Substitutions in a nanobody against a hemerythrin-like protein

The starting design is a 112-residue nanobody (VHH) directed at a hemerythrin HHE cation binding domain-containing protein from Sphingomonas palmae. All structures and binding effects here are model predictions, not experimental findings. Residues are numbered sequentially along each chain, without an antibody numbering scheme.

Target sequence: MHDDHDRVHSLVAALRDQLGSDGPACAVTFARLRWSLTSDLLRHMALERLLLSRLQNTRDLRERCDQDERTFREHVARWPACAMQTRWHEYRSEFTAVLRLIEARLQFEQARRLTAAAPVGEVQRRSA

Starting design: EVQLVESGGGLVQAGGSLRLSCVASGIDLEFSNLAWYRQPPGNERDWVATILVGITSYADSVKGRFTVSRDNAKNTLYLQMNSLEPEDTATYYCWDYENDIWGQGTLVTVSS

This is the structural model for those sequences.
Amino acid sequence: MHDDHDRVHSLVAALRDQLGSDGPACAVTFARLRWSLTSDLLRHMALERLLLSRLQNTRDLRERCDQDERTFREHVARWPACAMQTRWHEYRSEFTAVLRLIEARLQFEQARRLTAAAPVGEVQRRSA
Amino acid sequence: EVQLVESGGGLVQAGGSLRLSCVASGIDLEFSNLAWYRQPPGNERDWVATILVGITSYADSVKGRFTVSRDNAKNTLYLQMNSLEPEDTATYYCWDYENDIWGQGTLVTVSS
Repeated sequence: MHDDHDRVHSLVAALRDQLGSDGPACAVTFARLRWSLTSDLLRHMALERLLLSRLQNTRDLRERCDQDERTFREHVARWPACAMQTRWHEYRSEFTAVLRLIEARLQFEQARRLTAAAPVGEVQRRSA
Repeated sequence: EVQLVESGGGLVQAGGSLRLSCVASGIDLEFSNLAWYRQPPGNERDWVATILVGITSYADSVKGRFTVSRDNAKNTLYLQMNSLEPEDTATYYCWDYENDIWGQGTLVTVSS
């Protein structure tokens, strides 16, 4: 979990560095980073969804996770390589917002872990 | 301070249409991750639609009938609801994901 966060944060930072005003700084590097982000993030979200499904009273948390995944998957579907090359400024604006979404998601997950230091099972054990 | 104010709800017959508005202040709507939710009477809130820049997504129950859109000049989010069914009866809320701010809601009642 923490290793996934660090890796995704590093990918986001590297992708931000690639976003030039008229194109990526290096097209090959940008393509590789995009593939890595997509793979790592979708894997991370699938794991998060699985972990939340095993805990009680996580409906709102699962819904927030589902919202982020829906938005990210739709973004990926909208922007095959030919579309982003043709409409770079539109893509860059949208991808910048998506990167903010991902960062906010990771911060939310980190804060939740601190706030939910007593997960449902531990709370029940303590209450009982 | 971020505020969201919904309006446009009311009573409509099944098969009818309504357009809901959510006026935002304190944020730039163009780059905000915003959603419409609804709470049917006696039930929990259910997701309806999400918009982020040009990205839109819809719950399966409303696809093809509802359209989310944004007017950046008015800083307003819209939900166009067509072919309304009694099951669409709910209080509709707009939500700012990043600030975790909800509007007060606007009631939609669809009569059979």

The nanobody lies against a helical face of the target. In CDR2, Leu52 packs on the target's Thr71, Ala97, Val98 and Leu101, Val53 rests on Glu94, the Gly54 backbone hydrogen-bonds to Arg78, and Ile55 sits among Thr71, Glu74, His75 and Glu94. In CDR3, Tyr97 engages the target's Arg64 and Asp68, while Glu98 and Asp100 form salt bridges with Arg100 and Arg64, respectively. The binder's framework also takes part, with Tyr37 hydrogen-bonding to Gln67, Glu44 pairing with Arg59 and Trp47 lying against Arg70. Each variant is built on, and compared with, the current lead, initially this design.

After I55V, the predicted affinity for the target is far lower. The binder's Ile55 touches the target's Thr71, Glu74, His75 and Glu94, but with valine the model cannot place the binder reliably. Valine is one carbon shorter and may not reach far enough to fill this space. Ile55 stays.

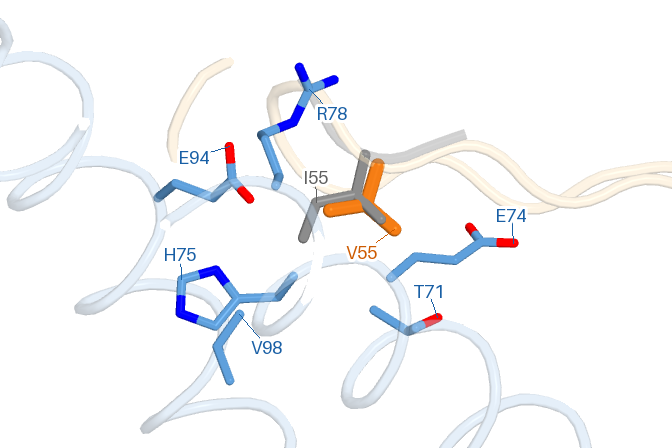
I55V near the target's Thr71, Glu74, His75 and Glu94, with the old side chain in gray, the new one in orange and target residues in blue. The close-ups each come from a single predicted structure, whose polar contacts are dashed; the text follows the consensus of the predictions, so the two can differ.

After N33V, the binder is expected to show a gain in affinity over the current lead. Asn33 in CDR1 only grazes the target's Asp68 and Leu101, whereas valine packs against Leu101, plausibly a better match for that nonpolar side chain. Elsewhere the binder's Ser57 gains contact with Arg70, while the salt bridges from its Glu44 and Asp100 are lost. This variant becomes the lead.

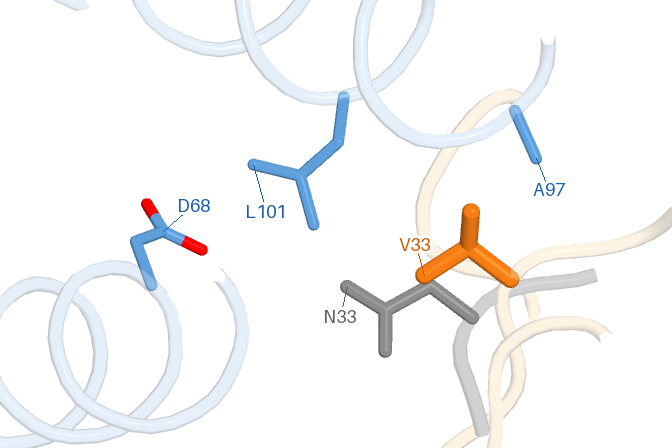
N33V with the target's Asp68, Ala97 and Leu101.

The computed binding call for F31G is a gain. Position 31 in CDR1 hydrogen-bonds to the target's Arg100 through its backbone, and glycine keeps that bond without the ring. The binder's Arg45 also picks up packing and a hydrogen bond with Ala128, the last residue of the target chain. The local contacts do not explain the improvement. Gly31 is carried forward.

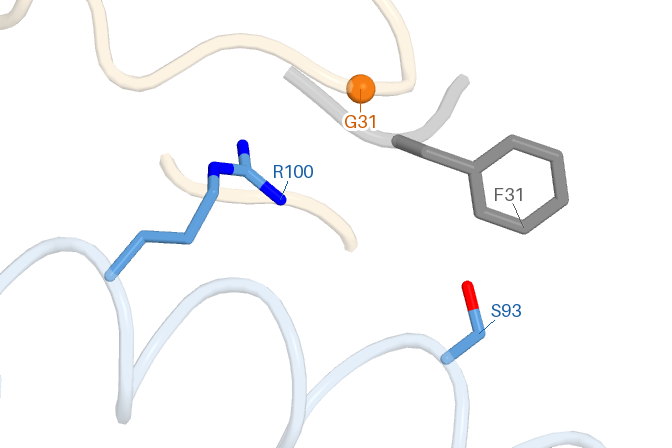
F31G beside the target's Ser93 and Arg100.

When G54R is introduced into the current lead, predicted binding is greatly weakened. The binder's Gly54 makes a backbone hydrogen bond to the target's Arg78, and the arginine variant has no dependable bound structure. A long, positive side chain could crowd the loop or repel Arg78. The substitution is dropped.

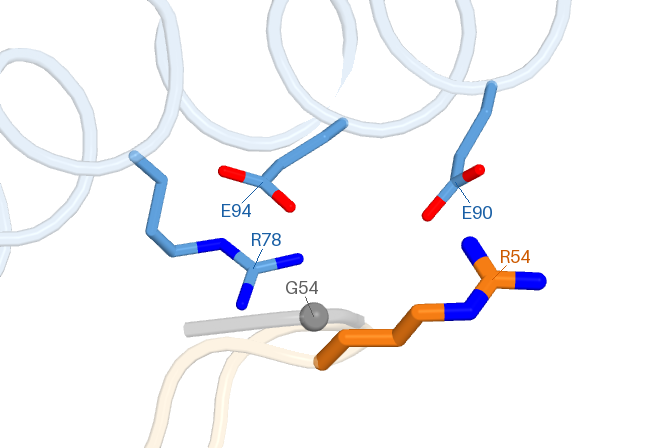
G54R with the target's Arg78, Glu90 and Glu94.

After Y58W, the modelled affinity is lower. The backbone of the binder's Tyr58 hydrogen-bonds to the target's Arg70, which tryptophan only brushes. The binder's Glu44 regains its salt bridge with Arg59, but its Tyr37 stops packing on Gln67 and its Arg45 leaves Ala128. The larger ring may shift how the binder sits without adding a useful contact of its own. Tyr58 stays.

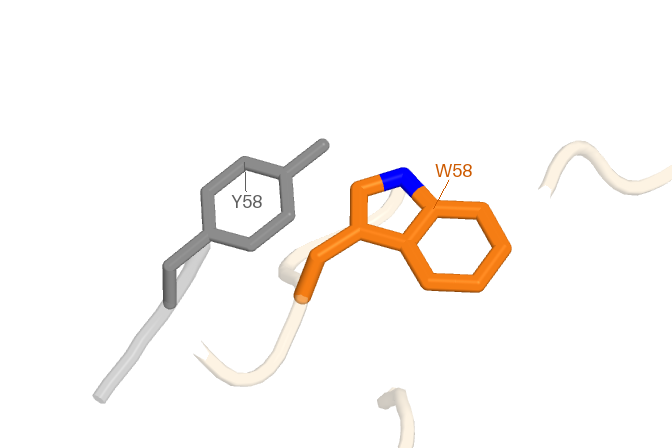
Y58W, with no target residue close enough to be drawn.

After G54D, the binder is predicted to show a large loss in affinity relative to the current lead. Aspartate could in principle pair with the target's Arg78, yet the glycine's backbone bond gives way to a complex the model cannot settle. Since both charges fare badly, the likelier constraint is space, or a backbone shape that glycine adopts most easily. Gly54 is retained.

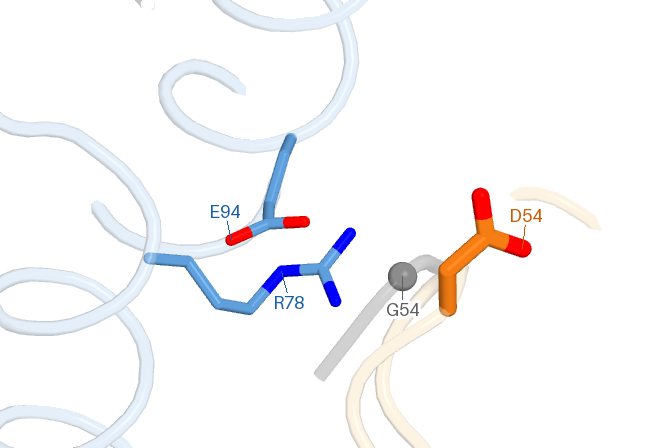
G54D with the target's Arg78 and Glu94.

The computed call for S32P+G54H+Y58K is a large loss. In the lead, Ser32 is at the fringe of the target's Arg100, while the backbones of Gly54 and Tyr58 bond to Arg78 and Arg70. The variant yields no reliable arrangement to compare. Replacing Gly54 may be enough, given the earlier results, but the three effects cannot be separated. None is kept.

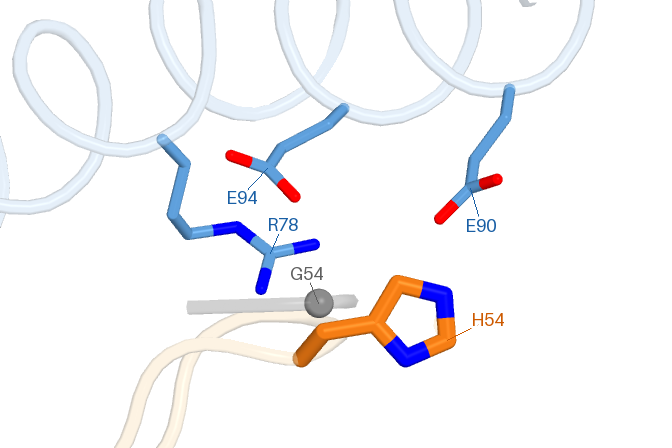
G54H, from S32P+G54H+Y58K, with the target's Arg78, Glu90 and Glu94.

When V53Y+Y58Q+Y97W is introduced, modelled binding is much weaker. The lead's Val53 rests on the target's Glu94, Tyr58 bonds to Arg70, and Tyr97 lies across Arg64, Gln67, Asp68, Leu101 and Ala104 while hydrogen-bonding to Asp68. The variant's position on the target is uncertain. Two side chains grow and the hydroxyl at 97 disappears, so several causes are possible. The lead is unchanged.

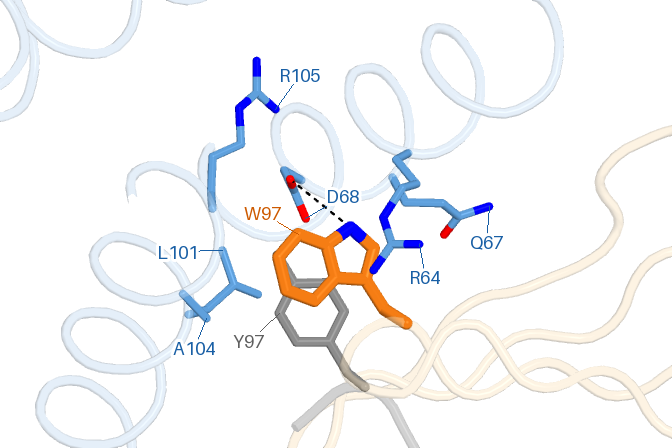
Y97W, from V53Y+Y58Q+Y97W, with the target's Arg64, Gln67, Asp68 and Leu101.

After Y97R, the predicted affinity is about the same. The binder trades the tyrosine's broad packing and hydrogen bond for a salt bridge with the target's Asp68, and puts a positive charge near Arg64 and Arg105. Its Glu44 regains Arg59, while its Tyr37 and Trp47 each lose a contact with Gln67. These changes appear to cancel, and the lead keeps Tyr97.

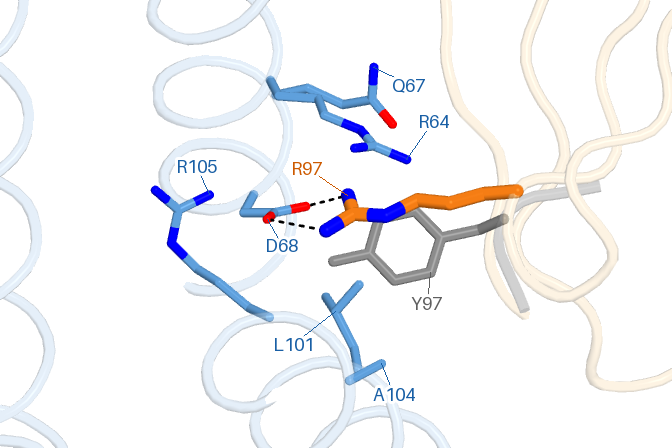
Y97R among the target's Arg64, Asp68, Leu101 and Arg105.

After V53I, the binder is expected to show far less affinity than the current lead. Its Val53 packs on the target's Glu94, and adding a single carbon leaves the model without a trustworthy complex. This suggests a close fit against the helix with little spare room. Val53 stays.

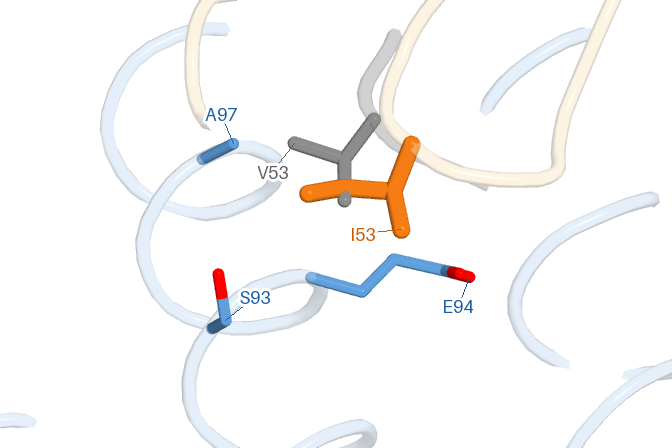
V53I with the target's Ser93, Glu94 and Ala97.

The modelled binding call for S57L is a large loss. The lead's Ser57 sits against the target's Arg70 and Thr71 and hydrogen-bonds to Thr71, whereas the leucine variant cannot be positioned with confidence. Leucine has no hydroxyl and is probably too bulky for this polar spot. It is not adopted.

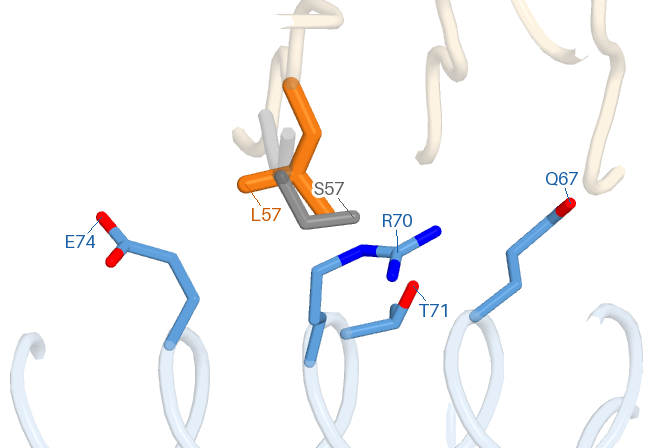
S57L with the target's Gln67, Arg70, Thr71 and Glu74.

When V53L is introduced into the current lead, predicted binding falls sharply. As with isoleucine, no convincing complex replaces the one in which the binder's valine rests on the target's Glu94. The two larger side chains branch differently but fare alike, which points to size as the limit. Val53 is kept.

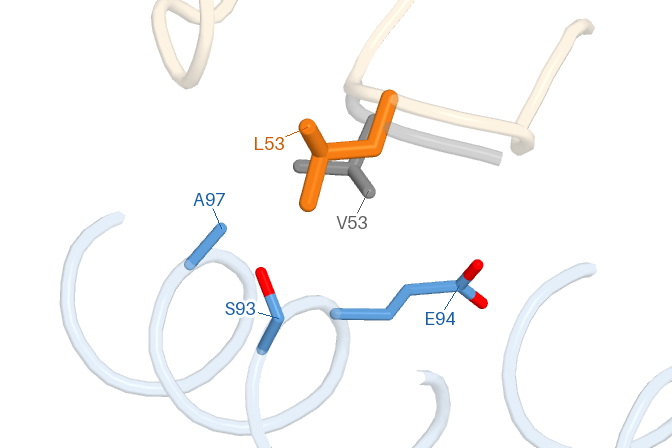
V53L with the target's Ser93, Glu94 and Ala97.

After L52E+Y58W+A59N, the computed affinity is far lower. In the lead, Leu52 covers the target's Ala97, Val98 and Leu101, Tyr58 bonds to Arg70, and Ala59 is only just in contact with Arg70. The variant has no well-defined placement. A charge on that nonpolar patch is likely costly, but Y58W is already unfavorable alone and A59N is not isolated. All three are discarded.

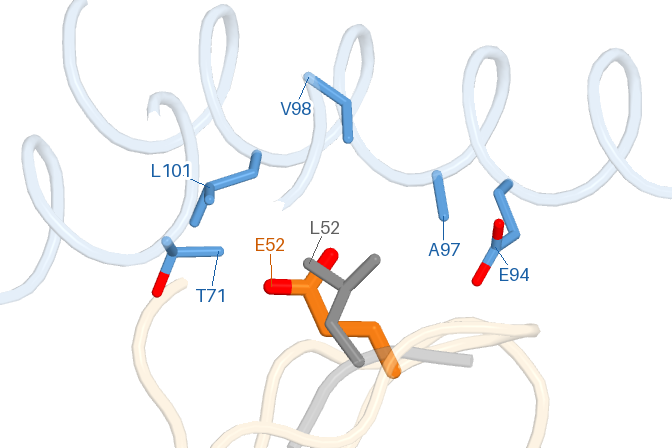
L52E, from L52E+Y58W+A59N, with the target's Ala97, Val98 and Leu101.

After S57T+Y97R+E98N, the binder is predicted to show a gain in affinity over the current lead. Thr57 keeps the packing on the target's Arg70 but not the serine's contacts with Thr71. Arg97 forms a salt bridge with Asp68, still close to the like charge of Arg64. Asn98 gives up the glutamate's salt bridge with Arg100 and makes no lasting contact, while the binder's Glu44 again pairs with Arg59. Y97R alone is about neutral, so the gain presumably involves one or both of the others, though the contacts do not show how. All three enter the lead.

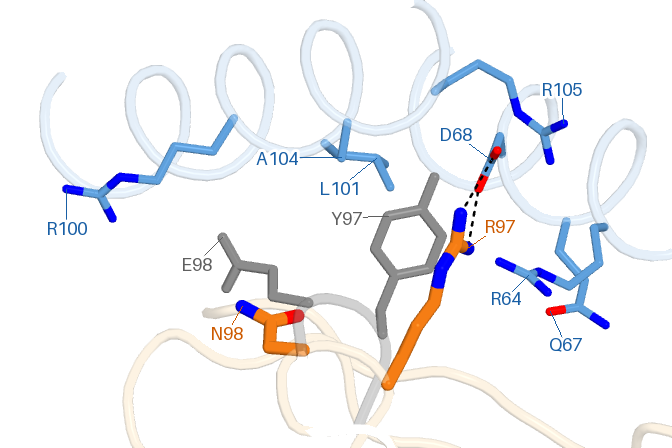
Y97R+E98N, from S57T+Y97R+E98N, with the target's Arg64, Asp68, Arg100 and Arg105.

The computed call for L52I+G54N+R97D is a large loss. The lead's Leu52 packs on the target's Thr71, Ala97, Val98 and Leu101, Gly54 bonds to Arg78, and Arg97 pairs with Asp68. No reliable complex emerges for the variant. It reshapes a nonpolar contact, replaces the glycine and sets a negative charge beside Asp68, any of which could contribute. The lead stands.

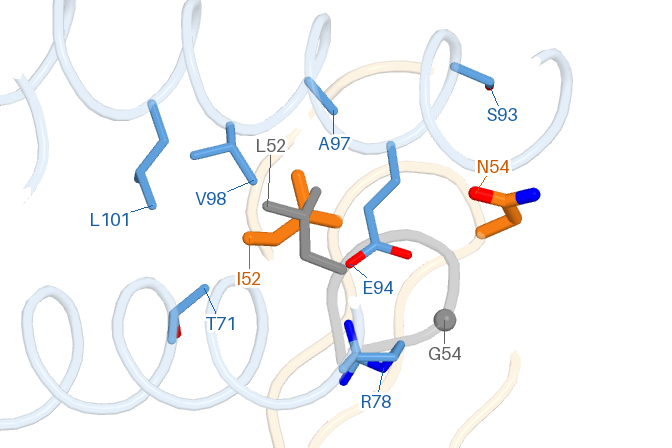
L52I+G54N, from L52I+G54N+R97D, with the target's Arg78, Ala97, Val98 and Leu101.

When T56K is introduced into the current lead, modelled binding is improved. Both threonine and lysine make only glancing contact with the target's Glu74. The neighboring Thr57 now packs on Glu74, and the binder's Glu44 is no longer close to the like charge of the target's Asp60. Lysine may add a longer-range attraction to Glu74, but no salt bridge appears, so this is tentative. Lys56 is carried forward.

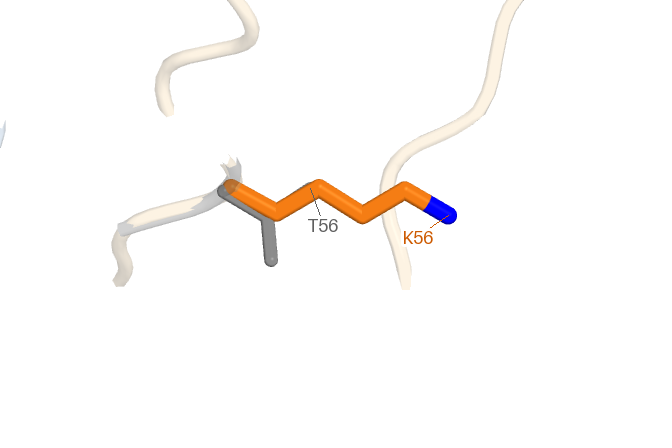
T56K, with no target residue close enough to be drawn.

After T57S, the predicted affinity is far lower. The binder's Thr57 packs on the target's Arg70 and Glu74, while serine holds no consistent contact. Arg70 also loses its backbone hydrogen bond with the binder's Tyr58 and its salt bridge with the binder's Asp60, and new packing on Leu101 and Thr71 does not appear to compensate. The threonine methyl may help seat this segment. Serine does make contacts in earlier leads, so the effect probably depends on the surrounding substitutions. Thr57 stays.

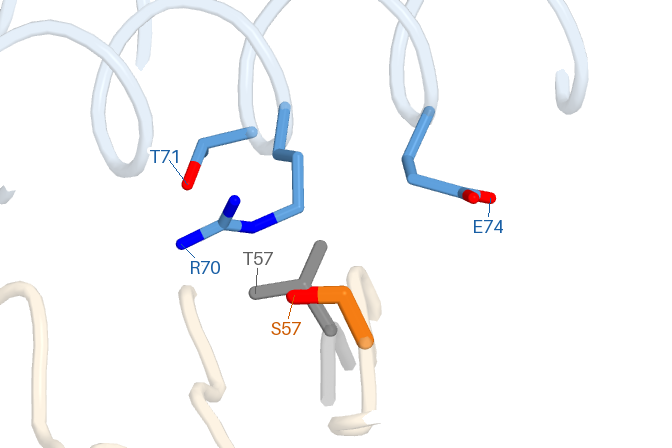
T57S with the target's Arg70, Thr71 and Glu74.

After I55M, the binder is expected to show parity in affinity with the current lead. Methionine keeps the isoleucine's contacts with the target's Thr71, Glu74, His75 and Glu94 and also reaches Arg78. The binder shifts, so that its Val33 gains Gln67 and Leu101 while its Leu52 loses Leu101 and its Asp46 loses a salt bridge with Arg59. Set beside the valine result, this suggests that the site needs sufficient reach but tolerates a different shape. Ile55 is retained.

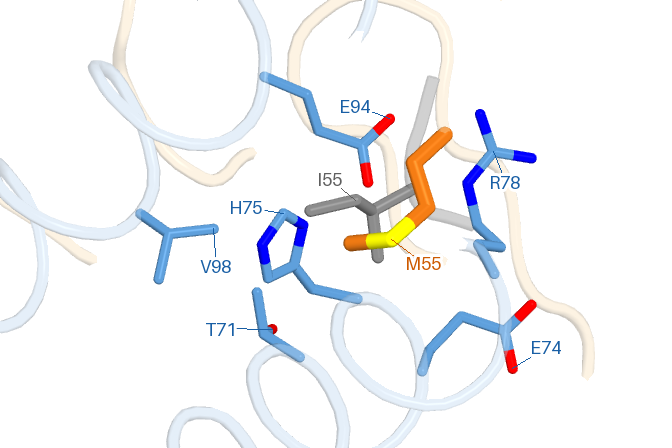
I55M with the target's Thr71, Glu74, His75, Arg78 and Glu94.

The best design overall carries F31G+N33V+T56K+S57T+Y97R+E98N. It is predicted to bind far better than the starting design, and its interface is modelled with confidence.

Final design: EVQLVESGGGLVQAGGSLRLSCVASGIDLEGSVLAWYRQPPGNERDWVATILVGIKTYADSVKGRFTVSRDNAKNTLYLQMNSLEPEDTATYYCWDRNNDIWGQGTLVTVSS

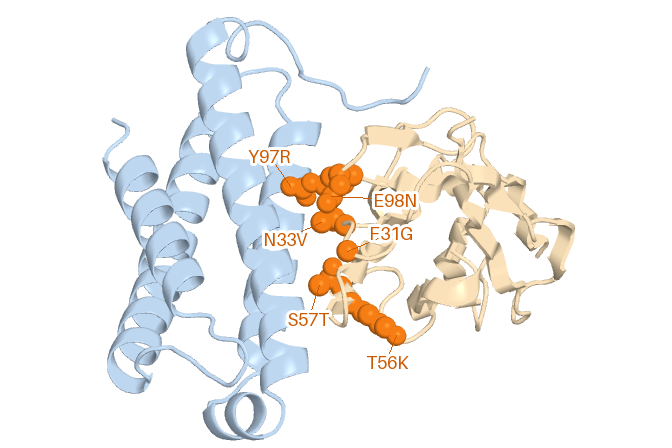
The whole final complex, with the target in pale blue, the binder in pale orange and the side chains that differ from the start as orange spheres.

On this target, the predictions favor a closely fitted CDR2. They favor leucine at 52 on the target's Ala97, Val98 and Leu101, although replacements are tested only in combinations. Position 53 does best with valine against Glu94, and position 54 with glycine, whose backbone bonds to Arg78. Position 55 calls for a nonpolar side chain with the reach of isoleucine or methionine among Thr71, Glu74, His75 and Glu94. Lysine is preferred to threonine at 56, and in the final background threonine at 57 packs on Arg70 and Glu74, with the Tyr58 backbone also holding Arg70.

Around that loop, the modelled interface uses the binder's acidic Glu44 and Asp46 against the target's Arg59, its Asp60 against Arg70, and its Tyr37 and Trp47 at Gln67. Either tyrosine or arginine at 97 can engage the target's Asp68. In CDR1 the predictions favor glycine at 31 and valine at 33, though neither holds a steady contact in the final model. They argue against enlarging 53, replacing Gly54, shortening 55, putting leucine at 57 or returning it to serine in the final background, and using tryptophan at 58.